Redesigning a minibinder against Pseudomonas Protein rof

The surface this binder covers on Protein rof, from an unclassified Pseudomonas, spans a helix, neighbouring strands and nearby loops. The binder has 89 residues and meets the target through its first and fourth helices. Every structure and binding outcome here is computed, not measured.

Target sequence: MNDSYQPIACDLYDYLEIACLHHYQLRIELTDGSELEAEAVNTAITANKEEFFVVRGTGGEQRLRMDRLLAITPLDAGASFGRVLLGNARC

Starting binder: SLIRREKNAYIAILKQISKRNFDEAKRLLNEAKNEVAAAGFGEKTAGLKKKLFSIIDEAKKVSPKDIFEFREKARQYREVFEALLKAIQ

Predicted complex (target, then binder):
């Protein structure tokens, strides 16, 4: 039950797409307390309707399940949004 | 510029999908497609333009209850538009 994917709020999904559109470098905080810095690359959805955020960091591309994202913060000057907390907001 | 207008259009499309205003999302997708068509790219891009138009035609058939399918079509549109921009640089 708790490991089943839970769709994130629609407006939070929009921030991930906007980051992909602008190819932002992001500080990404995960719900397990870890962090990484990576470029937003794409979104993806599996046949099981699990949504992933595709990012590119020093280790290459990786897929992060969207419901395991705690926060994203664009690092680019002039970014259209600041730190967005994903783990506390549900539609 | 076309690039700025297309990026703003994409953001607007996302917001309409998130509000479940799917008829408006379809209208905005078609409008964005028409701007690309009017821009006049060379034959190098003909395959990409055809793919872009196909994505819009498929989006018009998406069920109003399936936000994930709409998001997939919007994602495909963004990907092809980015490929188109790379091809004309």
């Amino acid at each position: 039950m708790n490991d089943s994917y839970q769709p994130i709020a629609c407006d939070l999904y929009d921030y991930l797409e906007i980051a992909c559109l602008h190819h932002y470098q992001l500080r990404i905080e995960l719900t397990d307390g870890s962090e990484l810095e990576a470029e937003a690359v794409n979104t993806a959805i599996t046949a099981n309707k699990e949504e992933f955020f595709v990012v590119r960091g020093t280790g290459g591309e990786q897929r992060l399940r969207m419901d395991r994202l705690l926060a994203i913060t664009p690092l680019d000057a002039g970014a259209s949004f600041g730190r967005v907390l994903l783990g506390n907001a549900r539609c | 510029s076309l690039i700025r207008r297309e990026k703003n259009a994409y953001i607007a499309i996302l917001k309409q999908i998130s509000k479940r205003n799917f008829d408006e999302a379809k209208r905005l997708l078609n409008e964005a497609k028409n701007e690309v068509a009017a821009a006049g790219f060379g034959e190098k891009t003909a395959g990409l333009k055809k793919k872009l138009f196909s994505i819009i035609d498929e989006a018009k058939k998406v069920s109003p209850k399936d936000i994930f399918e709409f998001r997939e079509k919007a994602r495909q549109y963004r990907e092809v538009f980015e490929a188109l921009l790379k091809a004309i640089q």

Each variant is built on and compared with the working design, initially the starting binder. All replacements are in the binder.

What do L14->I and S18->A in helix 1 do together with F68->E in helix 4?

Prediction: The variant ranks far worse. A18 cannot make serine's hydrogen bonds to target C10 and D14, while I14 stays against target E17. E68 keeps F68's contact with target I45 but loses E51, possibly through charge repulsion. No single replacement can be blamed.

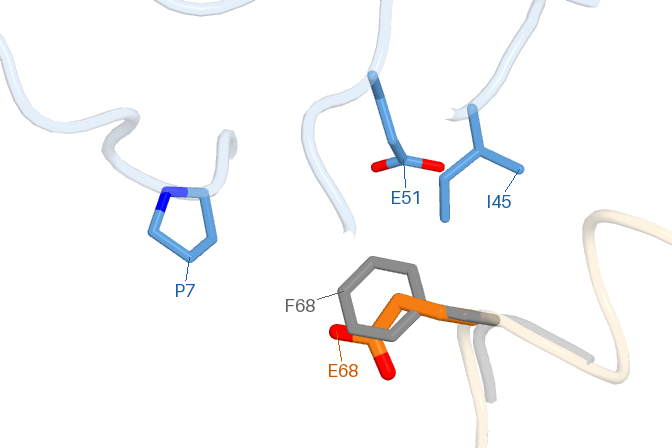
F68->E near target P7, I45 and E51, with the old side chain gray, the new one orange and target residues blue. These views use one predicted model apiece and draw its polar contacts as dashes; only those that persist from model to model count as bonds in the text.

How does D23->N in helix 2 fare?

Prediction: Binding is essentially unchanged. Neither side chain has a lasting target contact, so this charge seems unimportant.

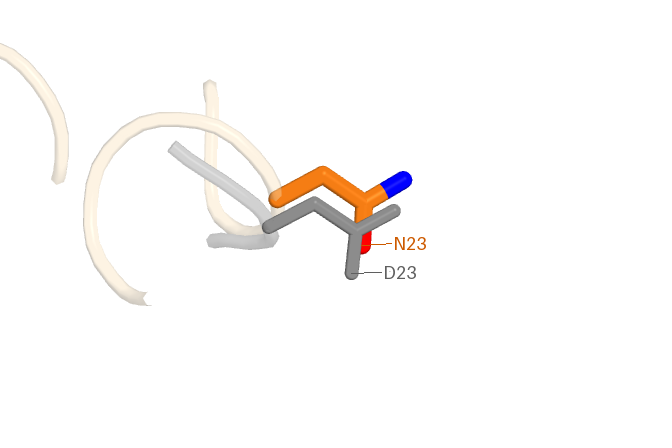
D23->N, with no target residue close enough to show.

What follows from Y10->F in helix 1 with R78->A and E82->W in helix 4?

Prediction: The variant ranks far worse and cannot be placed reliably on the target. Phenylalanine lacks the hydroxyl that bonds to target E17, and alanine cannot reproduce R78's salt bridge to E17 or hydrogen bond to target N42. Tryptophan adds bulk near target L21 and H23. Any of these could contribute.

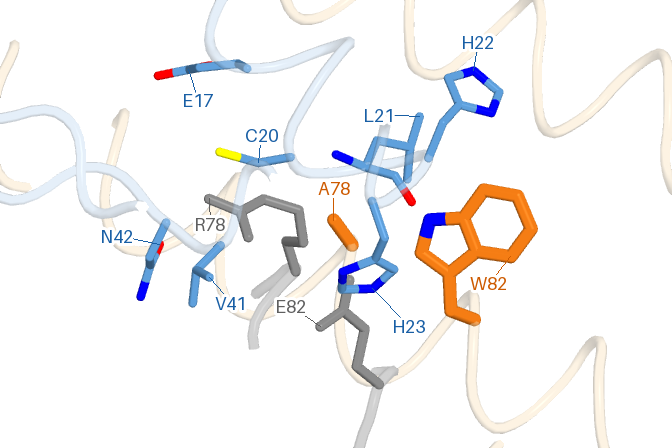
R78->A and E82->W near target E17, L21, H23 and N42.

What happens with R75->K in helix 4?

Prediction: The ranking holds about level. Arginine hydrogen-bonds to target Y13 and T43 and lies against N42 and A44. Lysine keeps only the bond to the T43 backbone, which, with its positive charge, may suffice.

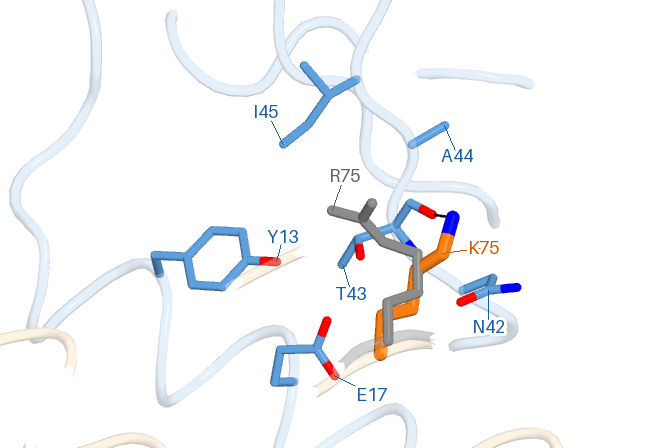
R75->K near target Y13, N42 and T43.

How do I67->L, R71->Q and R75->E, all in helix 4, fare together?

Prediction: They greatly impair binding, leaving the binder's placement uncertain. I67 only grazes target C10, but R71 lies against target Y13 and forms a salt bridge with E51, which glutamine cannot do. Losing that charge and reversing another at 75 plausibly suits this acidic surface poorly.

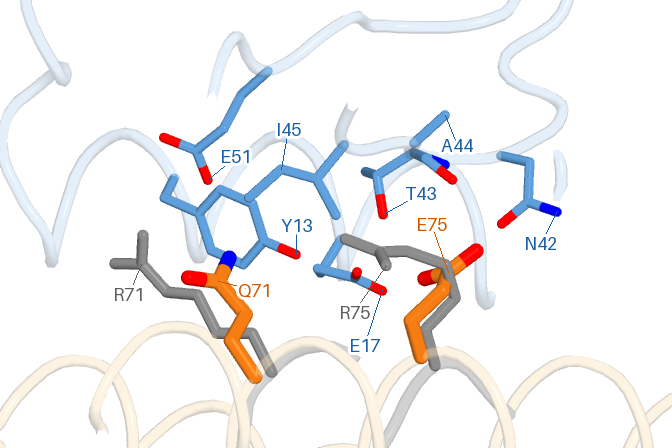
R75->E and R71->Q, overlaid on the working design's pose, near target Y13, E17, T43 and E51.

What about I11->V in helix 1?

Prediction: Binding barely shifts. The shorter valine keeps target I18 and gives up L21, so a smaller hydrophobic side chain appears adequate.

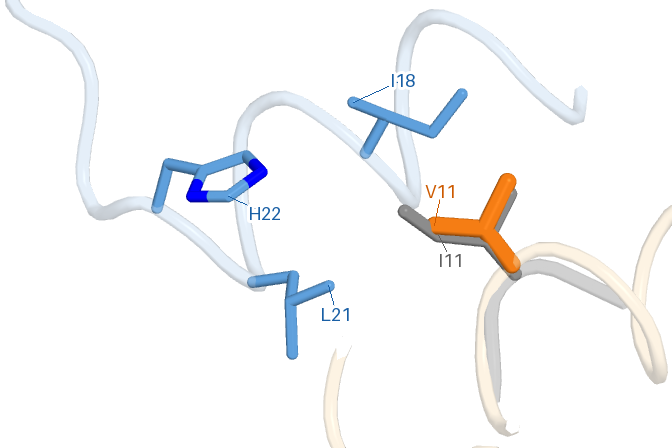
I11->V near target I18, L21 and H22.

What does R75->S do in helix 4?

Prediction: The variant binds more weakly. Serine hydrogen-bonds to target T43 but loses arginine's other contacts, while binder R78 gains target C20. Since lysine also sheds contacts yet is tolerated, length or positive charge probably matters here.

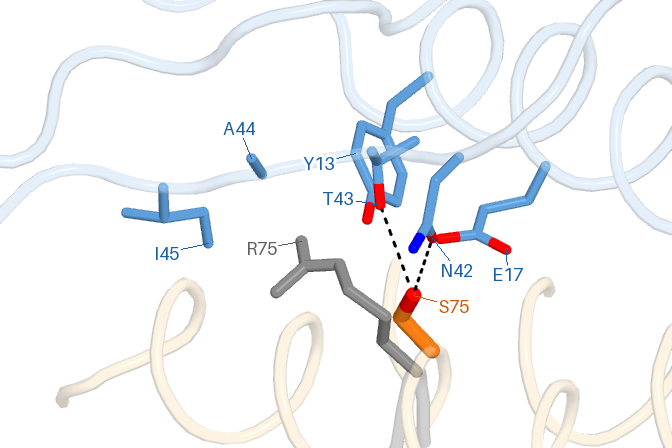
R75->S near target Y13, N42 and T43.

What comes of E6->M in helix 1 with E82->I and A83->E in helix 4?

Prediction: Together they improve binding, and this becomes the working design. Where E82 only brushes target L21 and H23, I82 rests against H23. Binder R78 also gains target C20, and F81 gains L21. Positions 6 and 83 make no lasting contact. Closer nonpolar packing may help, though the replacements' effects cannot be separated.

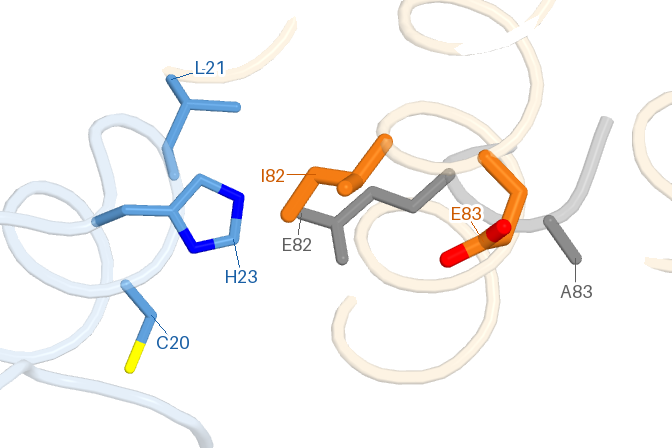
E82->I and A83->E near target C20, L21 and H23.

How do K7->L and I11->Q in helix 1 combine with R71->M in helix 4?

Prediction: The variant ranks far worse, with no dependable binding arrangement. K7 and I11 both lie on target L21, and I11 also on I18. Glutamine brings a polar group to that hydrophobic patch, and methionine cannot form R71's salt bridge to target E51. Either could be costly, as could replacing K7.

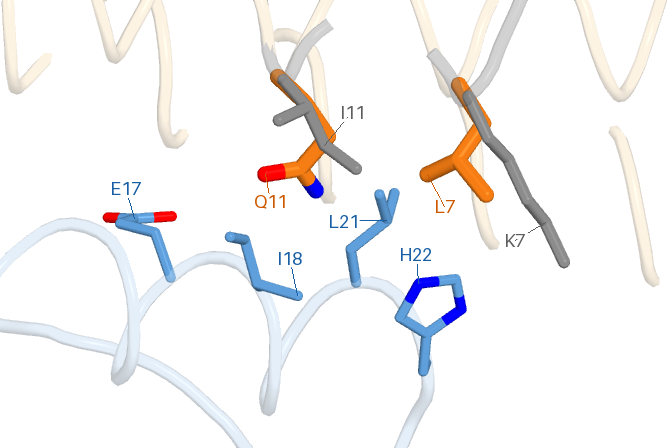
I11->Q and K7->L, overlaid on the working design's pose, near target I18, L21 and H22.

What is the effect of K33->M in helix 2?

Prediction: It boosts binding and joins the working design. Neither residue holds a target contact, but helix 1 settles differently: K7 and I11 gain target H22, and Y10 gains I18. Meanwhile Y10 and L14 lose their links to target E17, and I11 leaves L21. These trades do not clearly explain the gain.

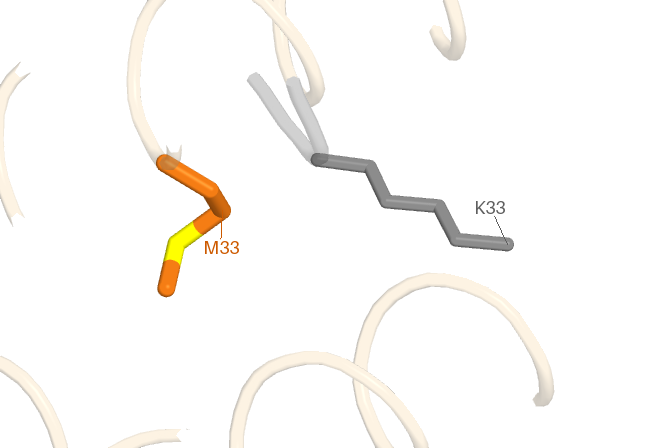
K33->M, with the old binder overlaid on the new pose and no target residue close enough to show.

What about K60->A in helix 3 with F81->W and E83->A in helix 4?

Prediction: The variant ranks about the same. Positions 60 and 83 have no lasting target contact. W81 only skims target L21, where F81 sits firmly, and binder I82 loses L21 too. The larger ring offers no evident advantage.

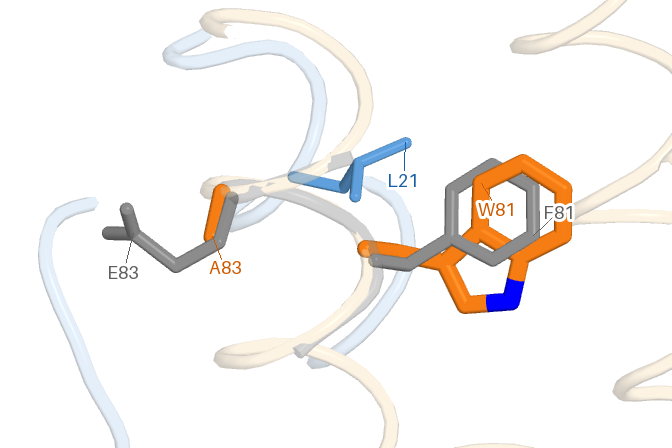
F81->W and E83->A near target L21.

How does R78->W in helix 4 fare?

Prediction: It sharply diminishes binding, and the binder's position becomes uncertain. Arginine runs along target C20 and L21, forms a salt bridge with E17 and hydrogen-bonds to N42 and T43. A rigid, neutral ring presumably cannot serve both the hydrophobic and polar partners.

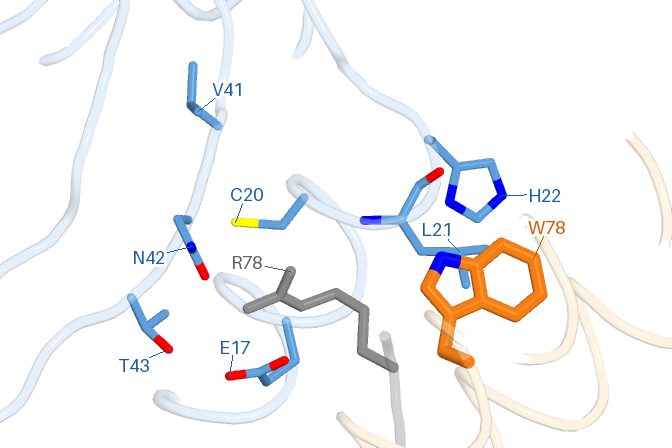
R78->W, overlaid on the working design's pose, near target E17, L21, N42 and T43.

What follows from A74->K in helix 4?

Prediction: The variant binds more tightly and becomes the working design. Alanine scarcely reaches target Y13 and E17. Lysine lies against Y13 and forms a salt bridge with target D14, while binder L14 gains target I18. A long chain with a positive tip seems to suit an aromatic ring beside an acid.

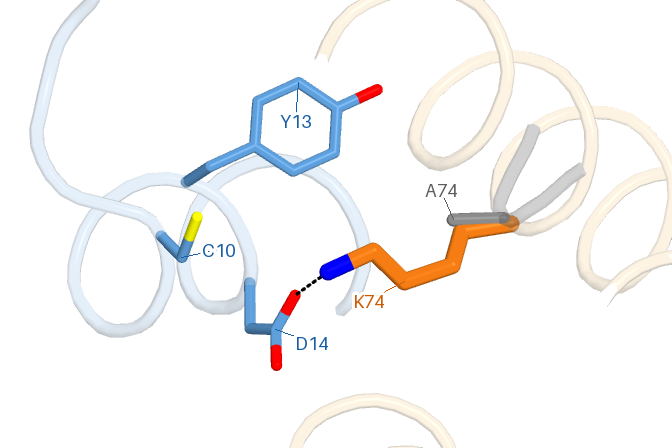
A74->K near target C10, Y13 and D14.

What happens with R71->W in helix 4?

Prediction: The variant ranks far worse. Tryptophan contacts target Y13, T43, I45, E51 and M66 and hydrogen-bonds to E17. However, arginine's salt bridge to E51 and hydrogen bond to the target I8 backbone vanish, and binder F68 loses I45. Broader contact apparently cannot replace those specific interactions.

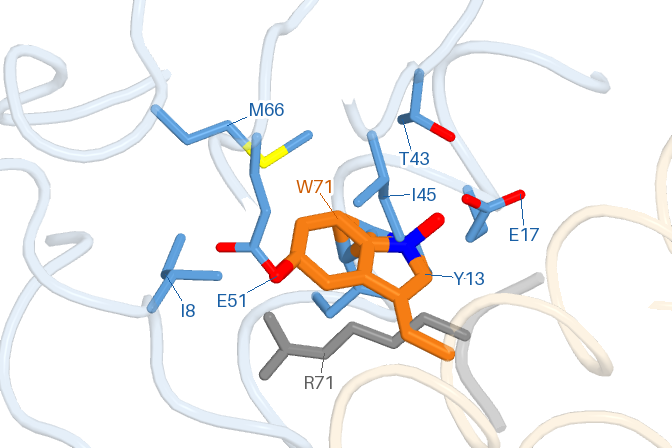
R71->W near target I8, Y13, I45 and E51.

What does I82->S do in helix 4?

Prediction: Binding stays much the same. Serine hardly reaches target L21, which isoleucine covers, and binder R78 loses its bond to target T43. Isoleucine's packing therefore seems dispensable, which cautions against crediting it for the earlier gain.

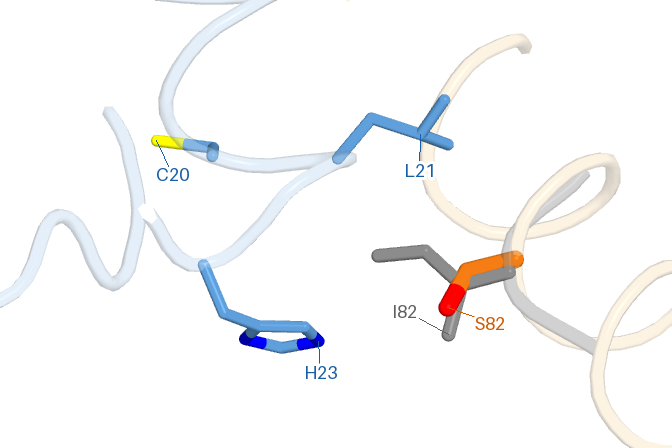
I82->S near target C20, L21 and H23.

How does L85->Y in helix 4 fare?

Prediction: It impairs binding. Leucine rests on target L21, whereas tyrosine keeps no lasting target contact. Its rigid ring and polar hydroxyl may fit this spot poorly.

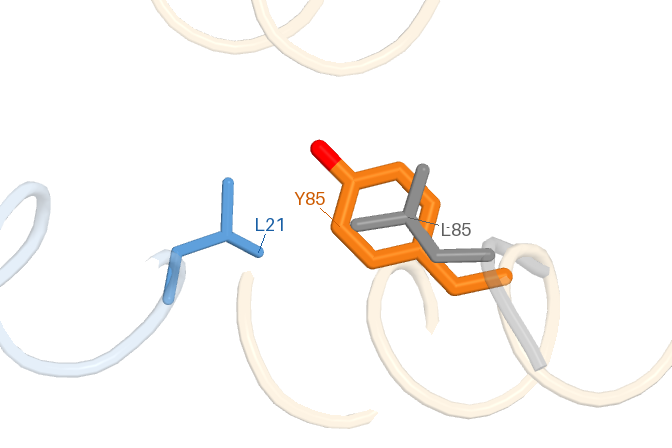
L85->Y near target L21.

What about L85->M at the same position?

Prediction: The ranking hardly moves. Methionine preserves the contact with target L21, suggesting that a flexible hydrophobic chain can stand in for leucine.

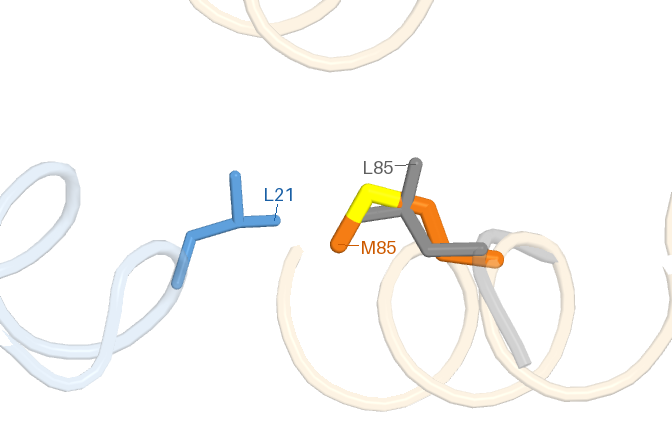
L85->M near target L21.

What is the effect of S18->R in helix 1?

Prediction: Binding is about unchanged. Arginine trades serine's hydrogen bond to target D14 for a salt bridge and also touches target C10 and D11. The contacts do not explain why this brings no gain.

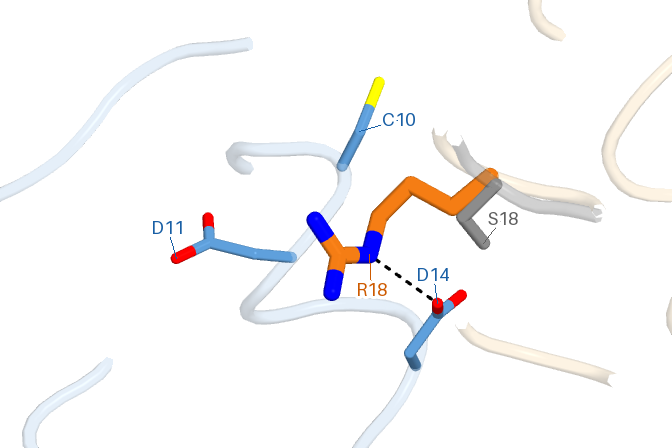
S18->R near target C10, D11 and D14.

The best design overall carries E6->M, K33->M, A74->K, E82->I and A83->E. It is predicted to bind far more tightly than the starting binder, with a confidently modelled interface.

Final binder: SLIRRMKNAYIAILKQISKRNFDEAKRLLNEAMNEVAAAGFGEKTAGLKKKLFSIIDEAKKVSPKDIFEFREKKRQYREVFIELLKAIQ

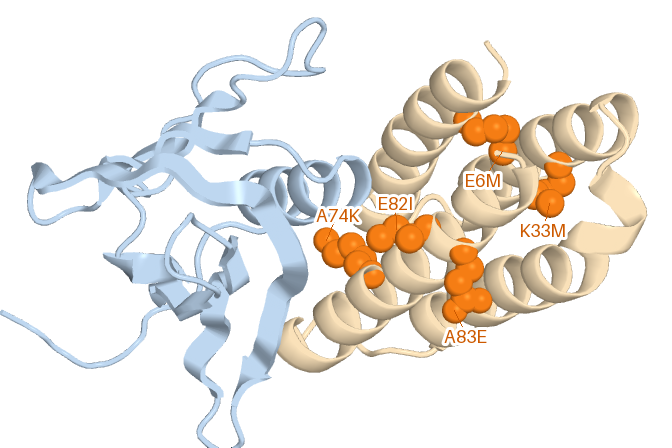
The final complex, with the target pale blue, the binder pale orange and side chains that differ from the start as orange spheres.

For this target, the predictions favor long, positive side chains along binder helix 4: R71 for target E51, K74 for Y13 and D14, and R78 for E17, N42 and T43. Position 75 does better with arginine or lysine than serine, although it is not among the final interface's main contacts.

They also favor nonpolar cover for target I18 and L21, supplied by binder Y10, I11, L14, F81 and L85, with K7 alongside. Valine is tolerated at 11, methionine at 85 and serine at 82. Binder F68 covers target P7 and I45, though it is never tested alone, and either serine or arginine at 18 can engage target D14. Away from the interface, methionine at 33 is favored for unclear reasons.

The predictions argue against tryptophan at 71 or 78 and tyrosine at 85. Less certainly, since the evidence comes from combined replacements, they disfavor acids at 68 or 75 and glutamine at 11.